The starting design is a 65-residue minibinder with four helices, set against the 2'-5' RNA ligase from Frankia.

Target: MKDSVRSIGVAIGIPEPFRTELRDWRRRLGDPNAALIVPHVTLLGPTEVASSELPLIEEHLAEVAAGHEAFVIHLRGSGTFRPLSPVVFVTLAMGTSCCELLEKAVRSGPLDRPTRFSYHPHVTVAHELDEAALDRAFDLLAEYRAQFEVTGFELYERGDDCAWRQLRHFPFAGGGGRTRWQDDELR

Starting design: SDRYLELYREMMEALRNGDLDEFRRIYYRMFKYYGRSGVSRSLARMIETMTVEEVKEFIKNLRWF

The two are predicted to dock like this:
Amino acid sequence: MKDSVRSIGVAIGIPEPFRTELRDWRRRLGDPNAALIVPHVTLLGPTEVASSELPLIEEHLAEVAAGHEAFVIHLRGSGTFRPLSPVVFVTLAMGTSCCELLEKAVRSGPLDRPTRFSYHPHVTVAHELDEAALDRAFDLLAEYRAQFEVTGFELYERGDDCAWRQLRHFPFAGGGGRTRWQDDELR
Amino acid sequence: SDRYLELYREMMEALRNGDLDEFRRIYYRMFKYYGRSGVSRSLARMIETMTVEEVKEFIKNLRWF
């Protein structure tokens, strides 16, 4: 149905073992979102789109991914958007510029938005918890460290059960894309 | 009740009413207690030059899943 509305998001997934580590932290801190979404670096937050727009959006995201190369993220320590937003997160010590370029590219074309706003790449571990829980998150994650390669990003959709599930992975050029052998199998 | 969330709701109410002066007053009062990172300082600098509608849209874009 062309008019059906879907809620999507675009994000860089966190690989294992850090994915499980960060999800476990979010759960222990009491954030119920630990059960609804995996750890990630957001490129585009929850956005309502018509079902008929999805093919064009997926083409756009594939084109964006094809124009980018693999890069490394270092996660190091904690930050907070308080008081503007009740969020505690793990900060990026490396990879911020690459995330900024990627976010800008994702938010072009069919996903175009005003570009006045600063993008702050991060990995949320606590959202809308009470003051003591947010303080605890900030202190406990201050020593968190992770390093991993980013080879693409993912399109997510919010399901009827409120959980976010990956619809599609978009590999970067040369970093994690399909091989020629794999393309031959699509026939 | 949670002091942060009470002040946060008051701050967001000021923004909904288009009262940017009251929004900023509450924000900077809260910043003293909760602005524990350089990101918080960077955000404070950014909102100094924004209109009410720009602040609303910026906060919307900070909402992450």
């Amino acid at each position: 149905m062309k008019d059906s509305v879907r809620s999507i998001g675009v994000a860089i997934g966190i690989p294992e073992p850090f994915r499980t580590e960060l999800r476990d932290w979010r759960r222990r801190l009491g954030d119920p979102n630990a059960a609804l979404i995996v750890p990630h670096v957001t490129l585009l937050g929850p956005t309502e789109v018509a079902s008929s727009e999805l093919p064009l959006i997926e083409e756009h995201l594939a084109e964006v991914a094809a124009g980018h190369e693999a890069f490394v993220i270092h996660l190091r320590g904690s930050g907070t958007f308080r008081p503007l937003s009740p969020v505690v997160f793990v900060t990026l010590a490396m990879g911020t510029s690459c995330c900024e370029l990627l976010e800008k590219a994702v938010r072009s074309g069919p996903l175009d938005r005003p570009t006045r706003f600063s993008y702050h790449p991060h990995v949320t571990v606590a959202h809308e918890l009470d003051e003591a829980a947010l303080d605890r998150a900030f202190d406990l994650l201050a020593e968190y460290r992770a390093q991993f390669e980013v080879t693409g990003f993912e399109l997510y959709e919010r399901g009827d059960d409120c959980a976010w599930r990956q619809l599609r992975h978009f590999p970067f050029a040369g970093g994690g894309g399909r091989t020629r052998w794999q393309d031959d199998e699509l026939r | 009740s949670d002091r942060y969330l009470e002040l946060y709701r008051e701050m967001m109410e000021a923004l909904r009413n288009g009262d940017l002066d009251e929004f900023r007053r509450i924000y900077y009062r809260m910043f003293k207690y909760y602005g524990r990172s350089g990101v918080s300082r960077s955000l404070a600098r950014m909102i100094e030059t924004m209109t009410v509608e720009e602040v609303k849209e910026f906060i919307k874009n900070l909402r992450w899943f």

The binder's first two helices gather around the target's Pro83, Leu84 and Pro86, with its N-terminus beside target Glu131. The third helix lies against target Phe81, the fourth reaches target Arg116 and Phe117, and the C-terminal end rests near target His40 and Thr42.

All structures and binding effects here come from computation, not measurement. Every edit is made to the binder, and each design is compared with the baseline, the best design so far.

## Design 1: Met46Glu

Met46, in the third helix, rests against target Ser118. Can Met46Glu out-bind the baseline in the model?

Result: Yes, it can, and it becomes the baseline. Glu46 hydrogen-bonds to the backbone and side chain of target Ser118, and to His120. This polar patch probably suits a carboxylate better than a greasy methionine.

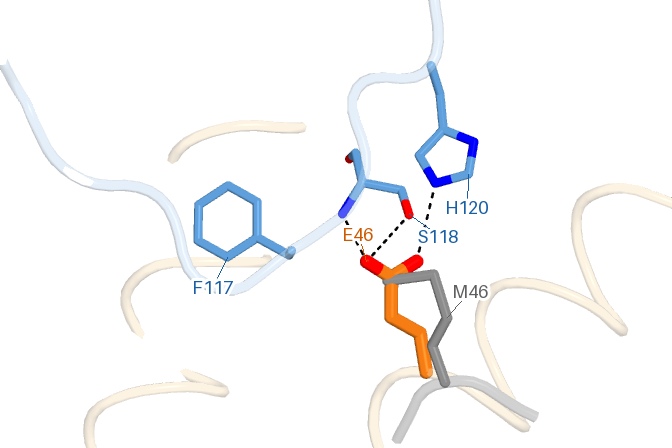
Met46Glu beside target Phe117, Ser118 and His120, with the old side chain gray, the new one orange and target residues blue. These views use one predicted model apiece and draw its polar contacts as dashes; the text counts only contacts that most of the models share.

## Design 2: Ser40Asp

Ser40, also in the third helix, hydrogen-bonds to the backbone of target Thr80 and Arg82. Does Ser40Asp retain less predicted affinity than the baseline?

Result: Yes, it retains less and is dropped. Asp40 only grazes that stretch, and the hydrogen bonds disappear. A small hydroxyl that can both donate and accept likely fits the backbone better than a charged acceptor.

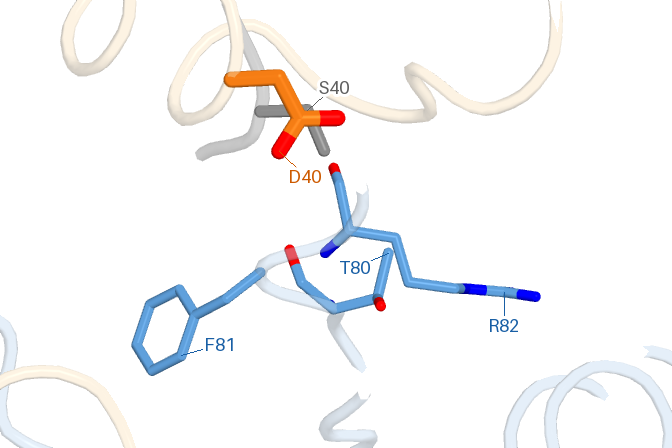
Ser40Asp near target Thr80, Phe81 and Arg82.

## Design 3: Trp64Ser

Trp64 ends the fourth helix, spreading across target residues that include Ile37, His40, Thr42 and Pro46. Would Trp64Ser hurt the binder's modelled grip?

Result: No, it would improve it, so Ser64 stays. The serine hydrogen-bonds to target Thr124, while binder Phe65 gains contact with target Gly9 and Val10, and binder Tyr8 bonds to the backbone of target Leu84. Removing the bulky ring may let the binder settle better.

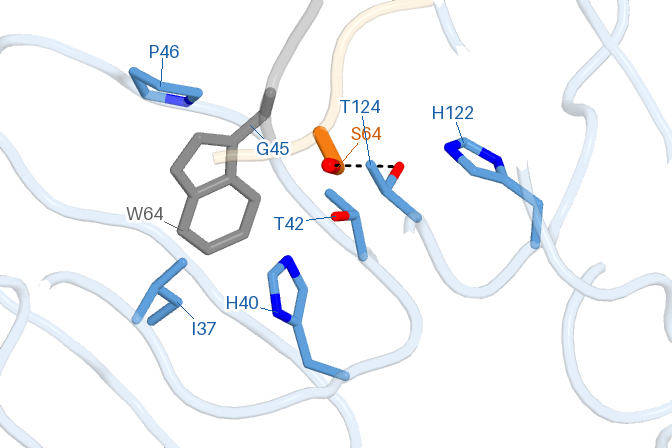
Trp64Ser among target His40, Thr42, Pro46 and Thr124.

## Design 4: Leu5Trp and Arg36Lys

Leu5, in the first helix, only brushes target Leu129 and Asp130. Arg36, in a loop, forms salt bridges with target Asp135 and Asp139 and touches Phe138. Is the double variant predicted to bind worse?

Result: No, it's better, and both edits carry forward. Trp5 lies against target Pro86 and Glu128 and hydrogen-bonds to the Leu129 backbone. Lys36 keeps the Asp135 bridge but loses Asp139. Tryptophan's greater reach is a plausible explanation, though neither edit is tested alone.

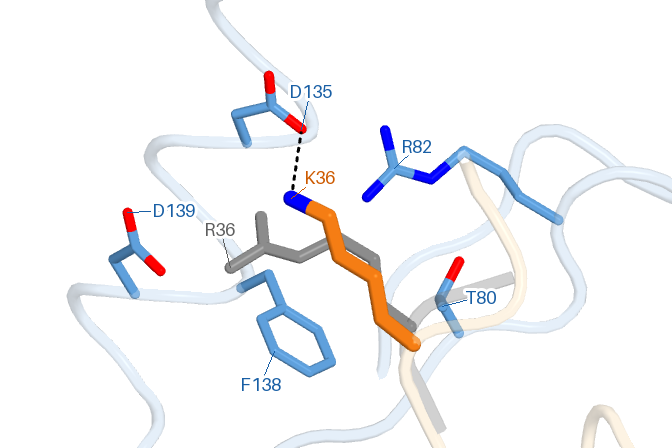
Arg36Lys near target Arg82, Asp135, Phe138 and Asp139.

## Design 5: Phe58Leu

Phe58, in the fourth helix, contacts target Leu84 and Phe117. In what direction, if any, would Phe58Leu move predicted binding?

Result: It stays about level, so the baseline stands. Leu58 touches the same target residues, suggesting that this hydrophobic contact does not require an aromatic ring.

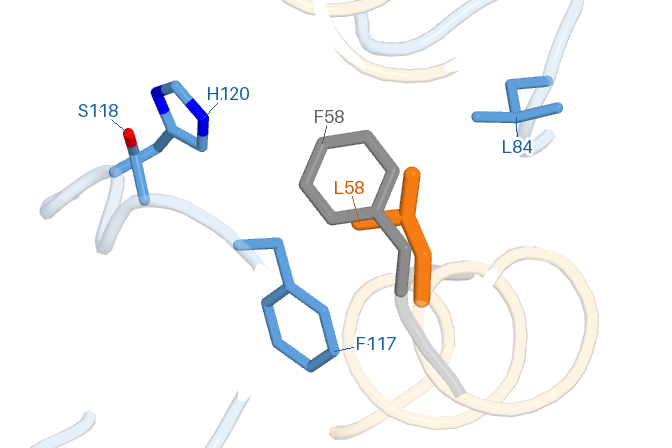
Phe58Leu beside target Leu84 and Phe117.

## Design 6: Trp5Val, Ile59Leu and Phe65Tyr

Trp5 touches target Pro86, Glu128 and Leu129, and Ile59, in the fourth helix, meets target Leu84. The terminal Phe65 sits among target Val10, Ile37, His40, Trp164 and their neighbors. Is this triple variant expected to out-bind the baseline?

Result: No, it falls far short and is discarded. Val5 has no lasting target contact, while Leu59 still meets Leu84. Tyr65 shifts, touching target Ile37 and Pro46 and bonding through its backbone to Arg26. Losing the tryptophan's contacts may contribute, but the edits cannot be judged separately.

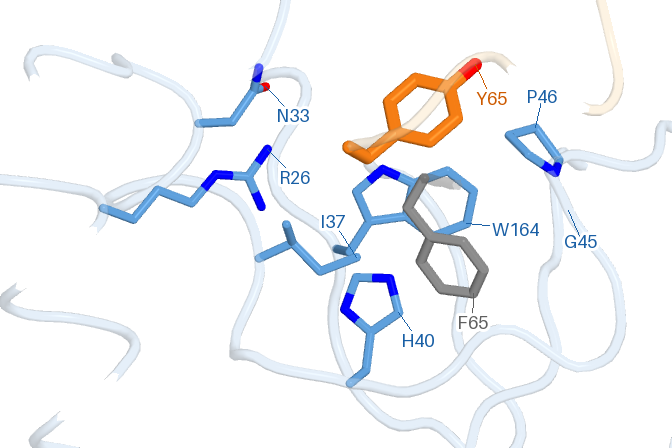
Phe65Tyr with target Arg26, Ile37, His40, Pro46 and Trp164.

## Design 7: Phe58Leu, Arg63Asn and Phe65Gln

Phe58 contacts target Leu84 and Phe117, and Phe65 occupies the patch around target Ile37 and Trp164. Arg63, in the fourth helix, skims target Ser85, His127 and Glu128. Does this variant retain less predicted affinity?

Result: No, it holds more, and all three edits enter the baseline. Asn63 hydrogen-bonds to target Ser85, Gln65 moves against Thr42 and His122, and Leu58 keeps only Phe117. Since Phe58Leu alone makes little difference, the gain probably involves one or both of the new amides, which suit these polar neighbors.

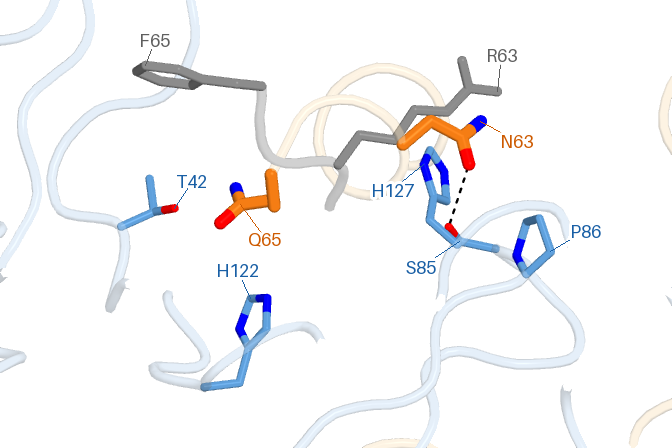
Phe65Gln and Arg63Asn near target Thr42, Ser85 and His122, with the old binder laid onto the new pose.

## Design 8: Glu54His

Glu54, in the fourth helix, forms a salt bridge with target Arg116. Would Glu54His hurt the modelled grip?

Result: No, binding should hold steady, and the baseline keeps Glu54. His54 rests against Arg116 and hydrogen-bonds to it, so a negative charge seems unnecessary here.

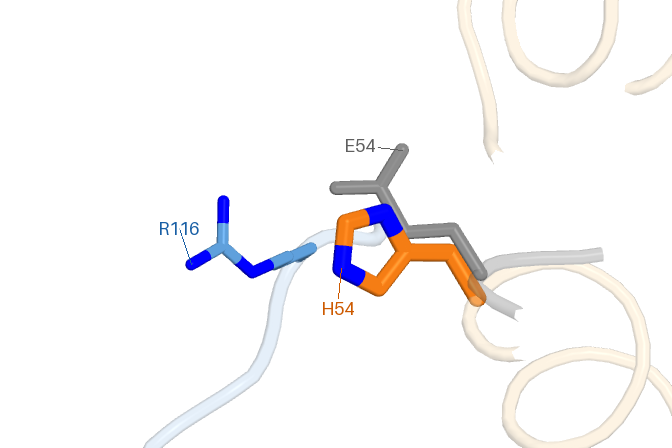
Glu54His beside target Arg116.

## Design 9: Asn61Tyr

Asn61, further along that helix, touches target Phe117. Is Asn61Tyr predicted to be worse at binding?

Result: No, they're comparable, and Asn61 remains. Tyr61 also meets Phe117, while binder Glu54 loses its bridge to target Arg116. The larger ring finds no new partner, which may be why it brings no benefit.

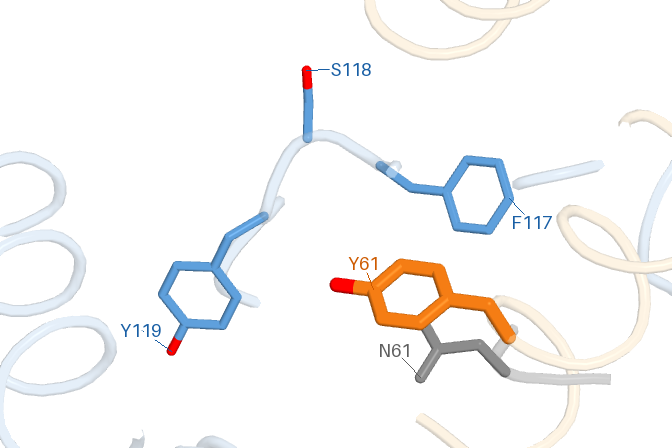
Asn61Tyr near target Phe117, Ser118 and Tyr119.

## Design 10: Tyr34Thr

Tyr34, in the second helix, lies against target Arg82 and Glu131 and hydrogen-bonds to the latter. Which way, if any, would Tyr34Thr move predicted binding?

Result: Sharply downward, so Tyr34 stays. Thr34 touches Arg82 but no longer reaches Glu131, and binder Asp2, Arg3 and Tyr4 also lose contacts with that glutamate. The large ring likely supports this whole corner of the interface.

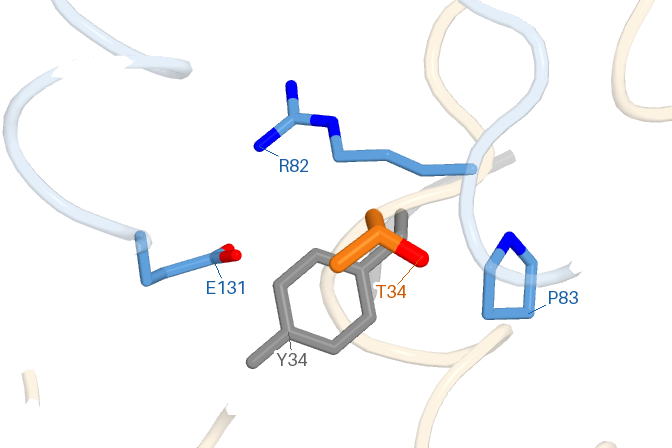
Tyr34Thr beside target Arg82, Pro83 and Glu131.

## Design 11: Asn63Tyr

Asn63 hydrogen-bonds to target Ser85. Can Asn63Tyr out-bind the baseline in the model?

Result: No, it falls short and is set aside. Tyr63 trades Ser85 for contacts and hydrogen bonds with target His127 and Glu128. These new contacts do not explain the decline, but a compact side chain bonded to Ser85 may simply fit better.

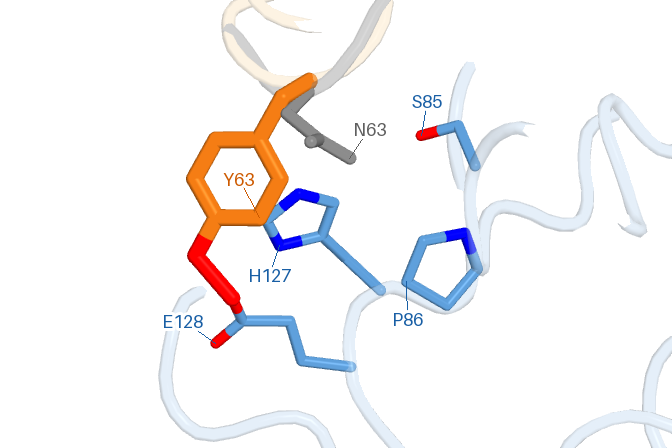
Asn63Tyr with target Ser85, His127 and Glu128.

## Design 12: Leu58Met

Leu58 leans on target Phe117. Does Leu58Met retain less predicted affinity?

Result: No, it retains about the same, and Leu58 is kept. Met58 preserves the Phe117 contact, again suggesting that hydrophobic character matters more here than exact shape.

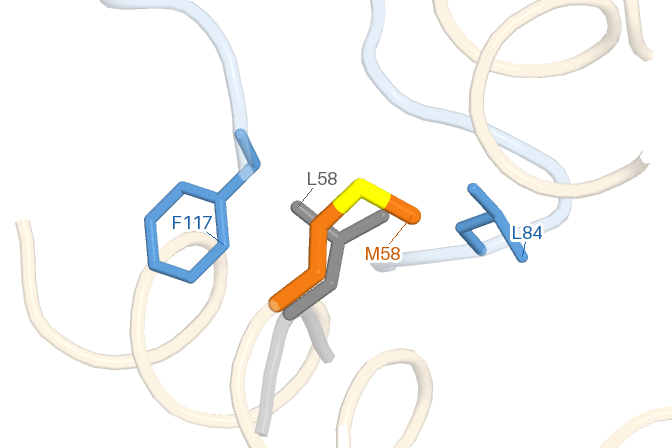
Leu58Met near target Leu84 and Phe117.

## Design 13: Leu62Val

Leu62, in the fourth helix, nestles against target Phe81, Leu84 and Ser85. Would Leu62Val hurt the modelled grip?

Result: Yes, it would weaken binding, so Leu62 remains. Val62 keeps Phe81 and Ser85 but loses Leu84, although binder Ile47 and Leu58 now touch it. The shorter valine probably fills the space less well, and it is also less suited to a helix.

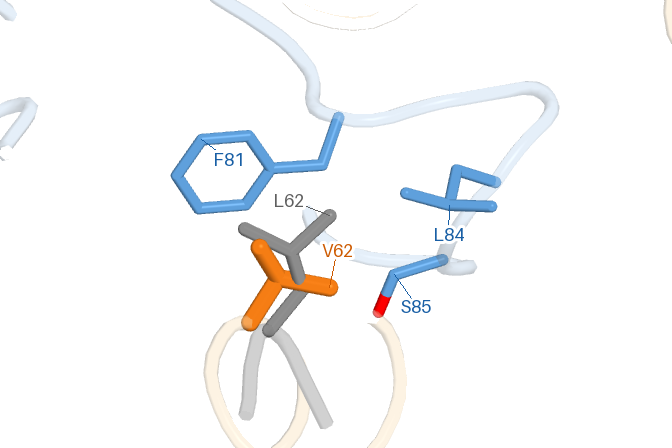
Leu62Val against target Phe81, Leu84 and Ser85.

## Design 14: Tyr34Phe and Val39Ala

Tyr34 contacts target Arg82 and Glu131, while Val39, in the third helix, touches target Phe81, Phe89 and His120. Is the double variant predicted to bind worse?

Result: No, they're comparable, and the baseline is unchanged. Phe34 still lies against Glu131 without a hydrogen bond, and Ala39 keeps both target phenylalanines. Set beside Tyr34Thr, this suggests that the ring matters more than the hydroxyl, though the paired edit leaves some doubt.

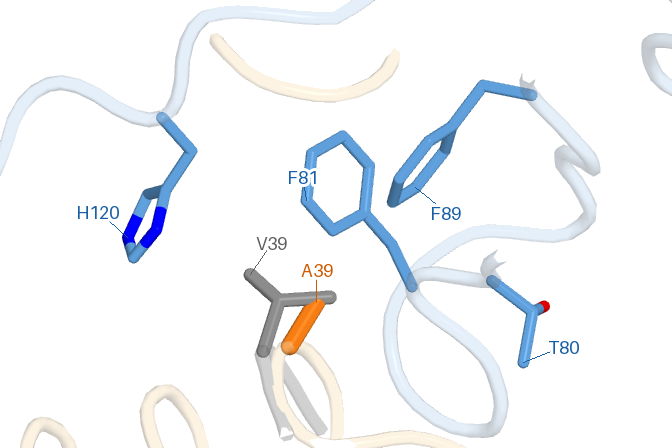
Val39Ala near target Phe81, Phe89 and His120.

## Design 15: Val39Phe, Leu43Ile and Glu54Gln

Val39 touches target Phe81, Phe89 and His120. Leu43, one helical turn along, meets target Phe81 and Leu84, and Glu54 pairs with target Arg116. In what direction, if any, would these edits move predicted binding?

Result: It stays put, and none is adopted. Phe39 adds target Thr91, Ile43 keeps the same partners, and Gln54 gives up Arg116 for a faint contact with Phe117. These positions may all be tolerant, or gains and losses may cancel.

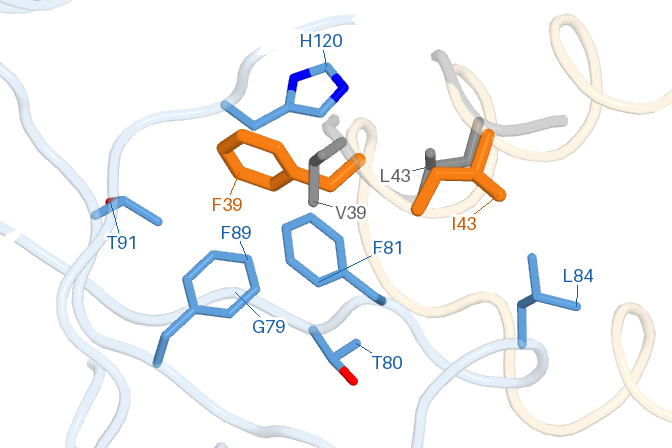
Val39Phe and Leu43Ile among target Phe81, Leu84, Phe89, Thr91 and His120.

## Design 16: Gly35Ala

Gly35, in the loop after the second helix, only grazes target Arg82. Is Gly35Ala expected to out-bind the baseline?

Result: No, it ties, so Gly35 stays. Ala35 makes equally little contact, so the added methyl group probably has little to engage.

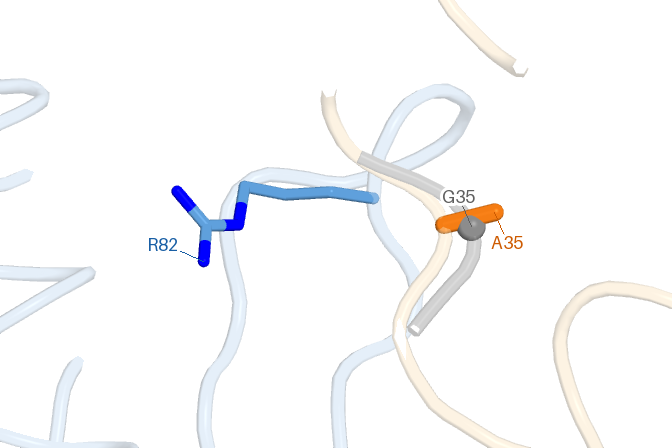
Gly35Ala near target Arg82.

## What this target wants

The best design overall is Design 7, which carries Leu5Trp, Arg36Lys, Met46Glu, Phe58Leu, Arg63Asn, Trp64Ser and Phe65Gln. It is predicted to bind far better than the start, with a confidently modelled interface.

Final design: SDRYWELYREMMEALRNGDLDEFRRIYYRMFKYYGKSGVSRSLAREIETMTVEEVKELIKNLNSQ

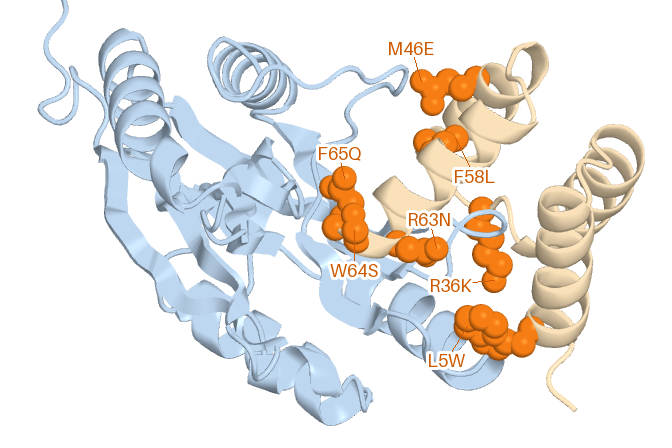
The whole final complex, with the target pale blue, the binder pale orange and side chains that differ from the start as orange spheres.

The predictions favor hydrophobic cover for the target loop from Phe81 to Pro86, supplied by binder Tyr4, Tyr8, Tyr27, Met30, Phe31, Leu43, Ile59 and Leu62. Of these, only position 62 is tested alone, and it prefers leucine to valine. They also favor an aromatic ring at binder position 34, beside target Glu131, and probably tryptophan at position 5, beside target Pro86 and Glu128.

Around that core, the predictions favor well-placed polar side chains: binder Ser40 for the target's Thr80 and Arg82 backbone, Glu46 for target Ser118, and Asn63 for target Ser85. A small serine suits binder position 64, and glutamine at 65 belongs to the best combination. Position 58 accepts several hydrophobic residues against target Phe117, while 35, 54, 61 and perhaps 39 leave some freedom.

The computed results argue against shortening binder Tyr34 to threonine or Leu62 to valine, placing aspartate at 40, or putting tyrosine at 63 or tryptophan at 64, even where a large ring touches more of the target.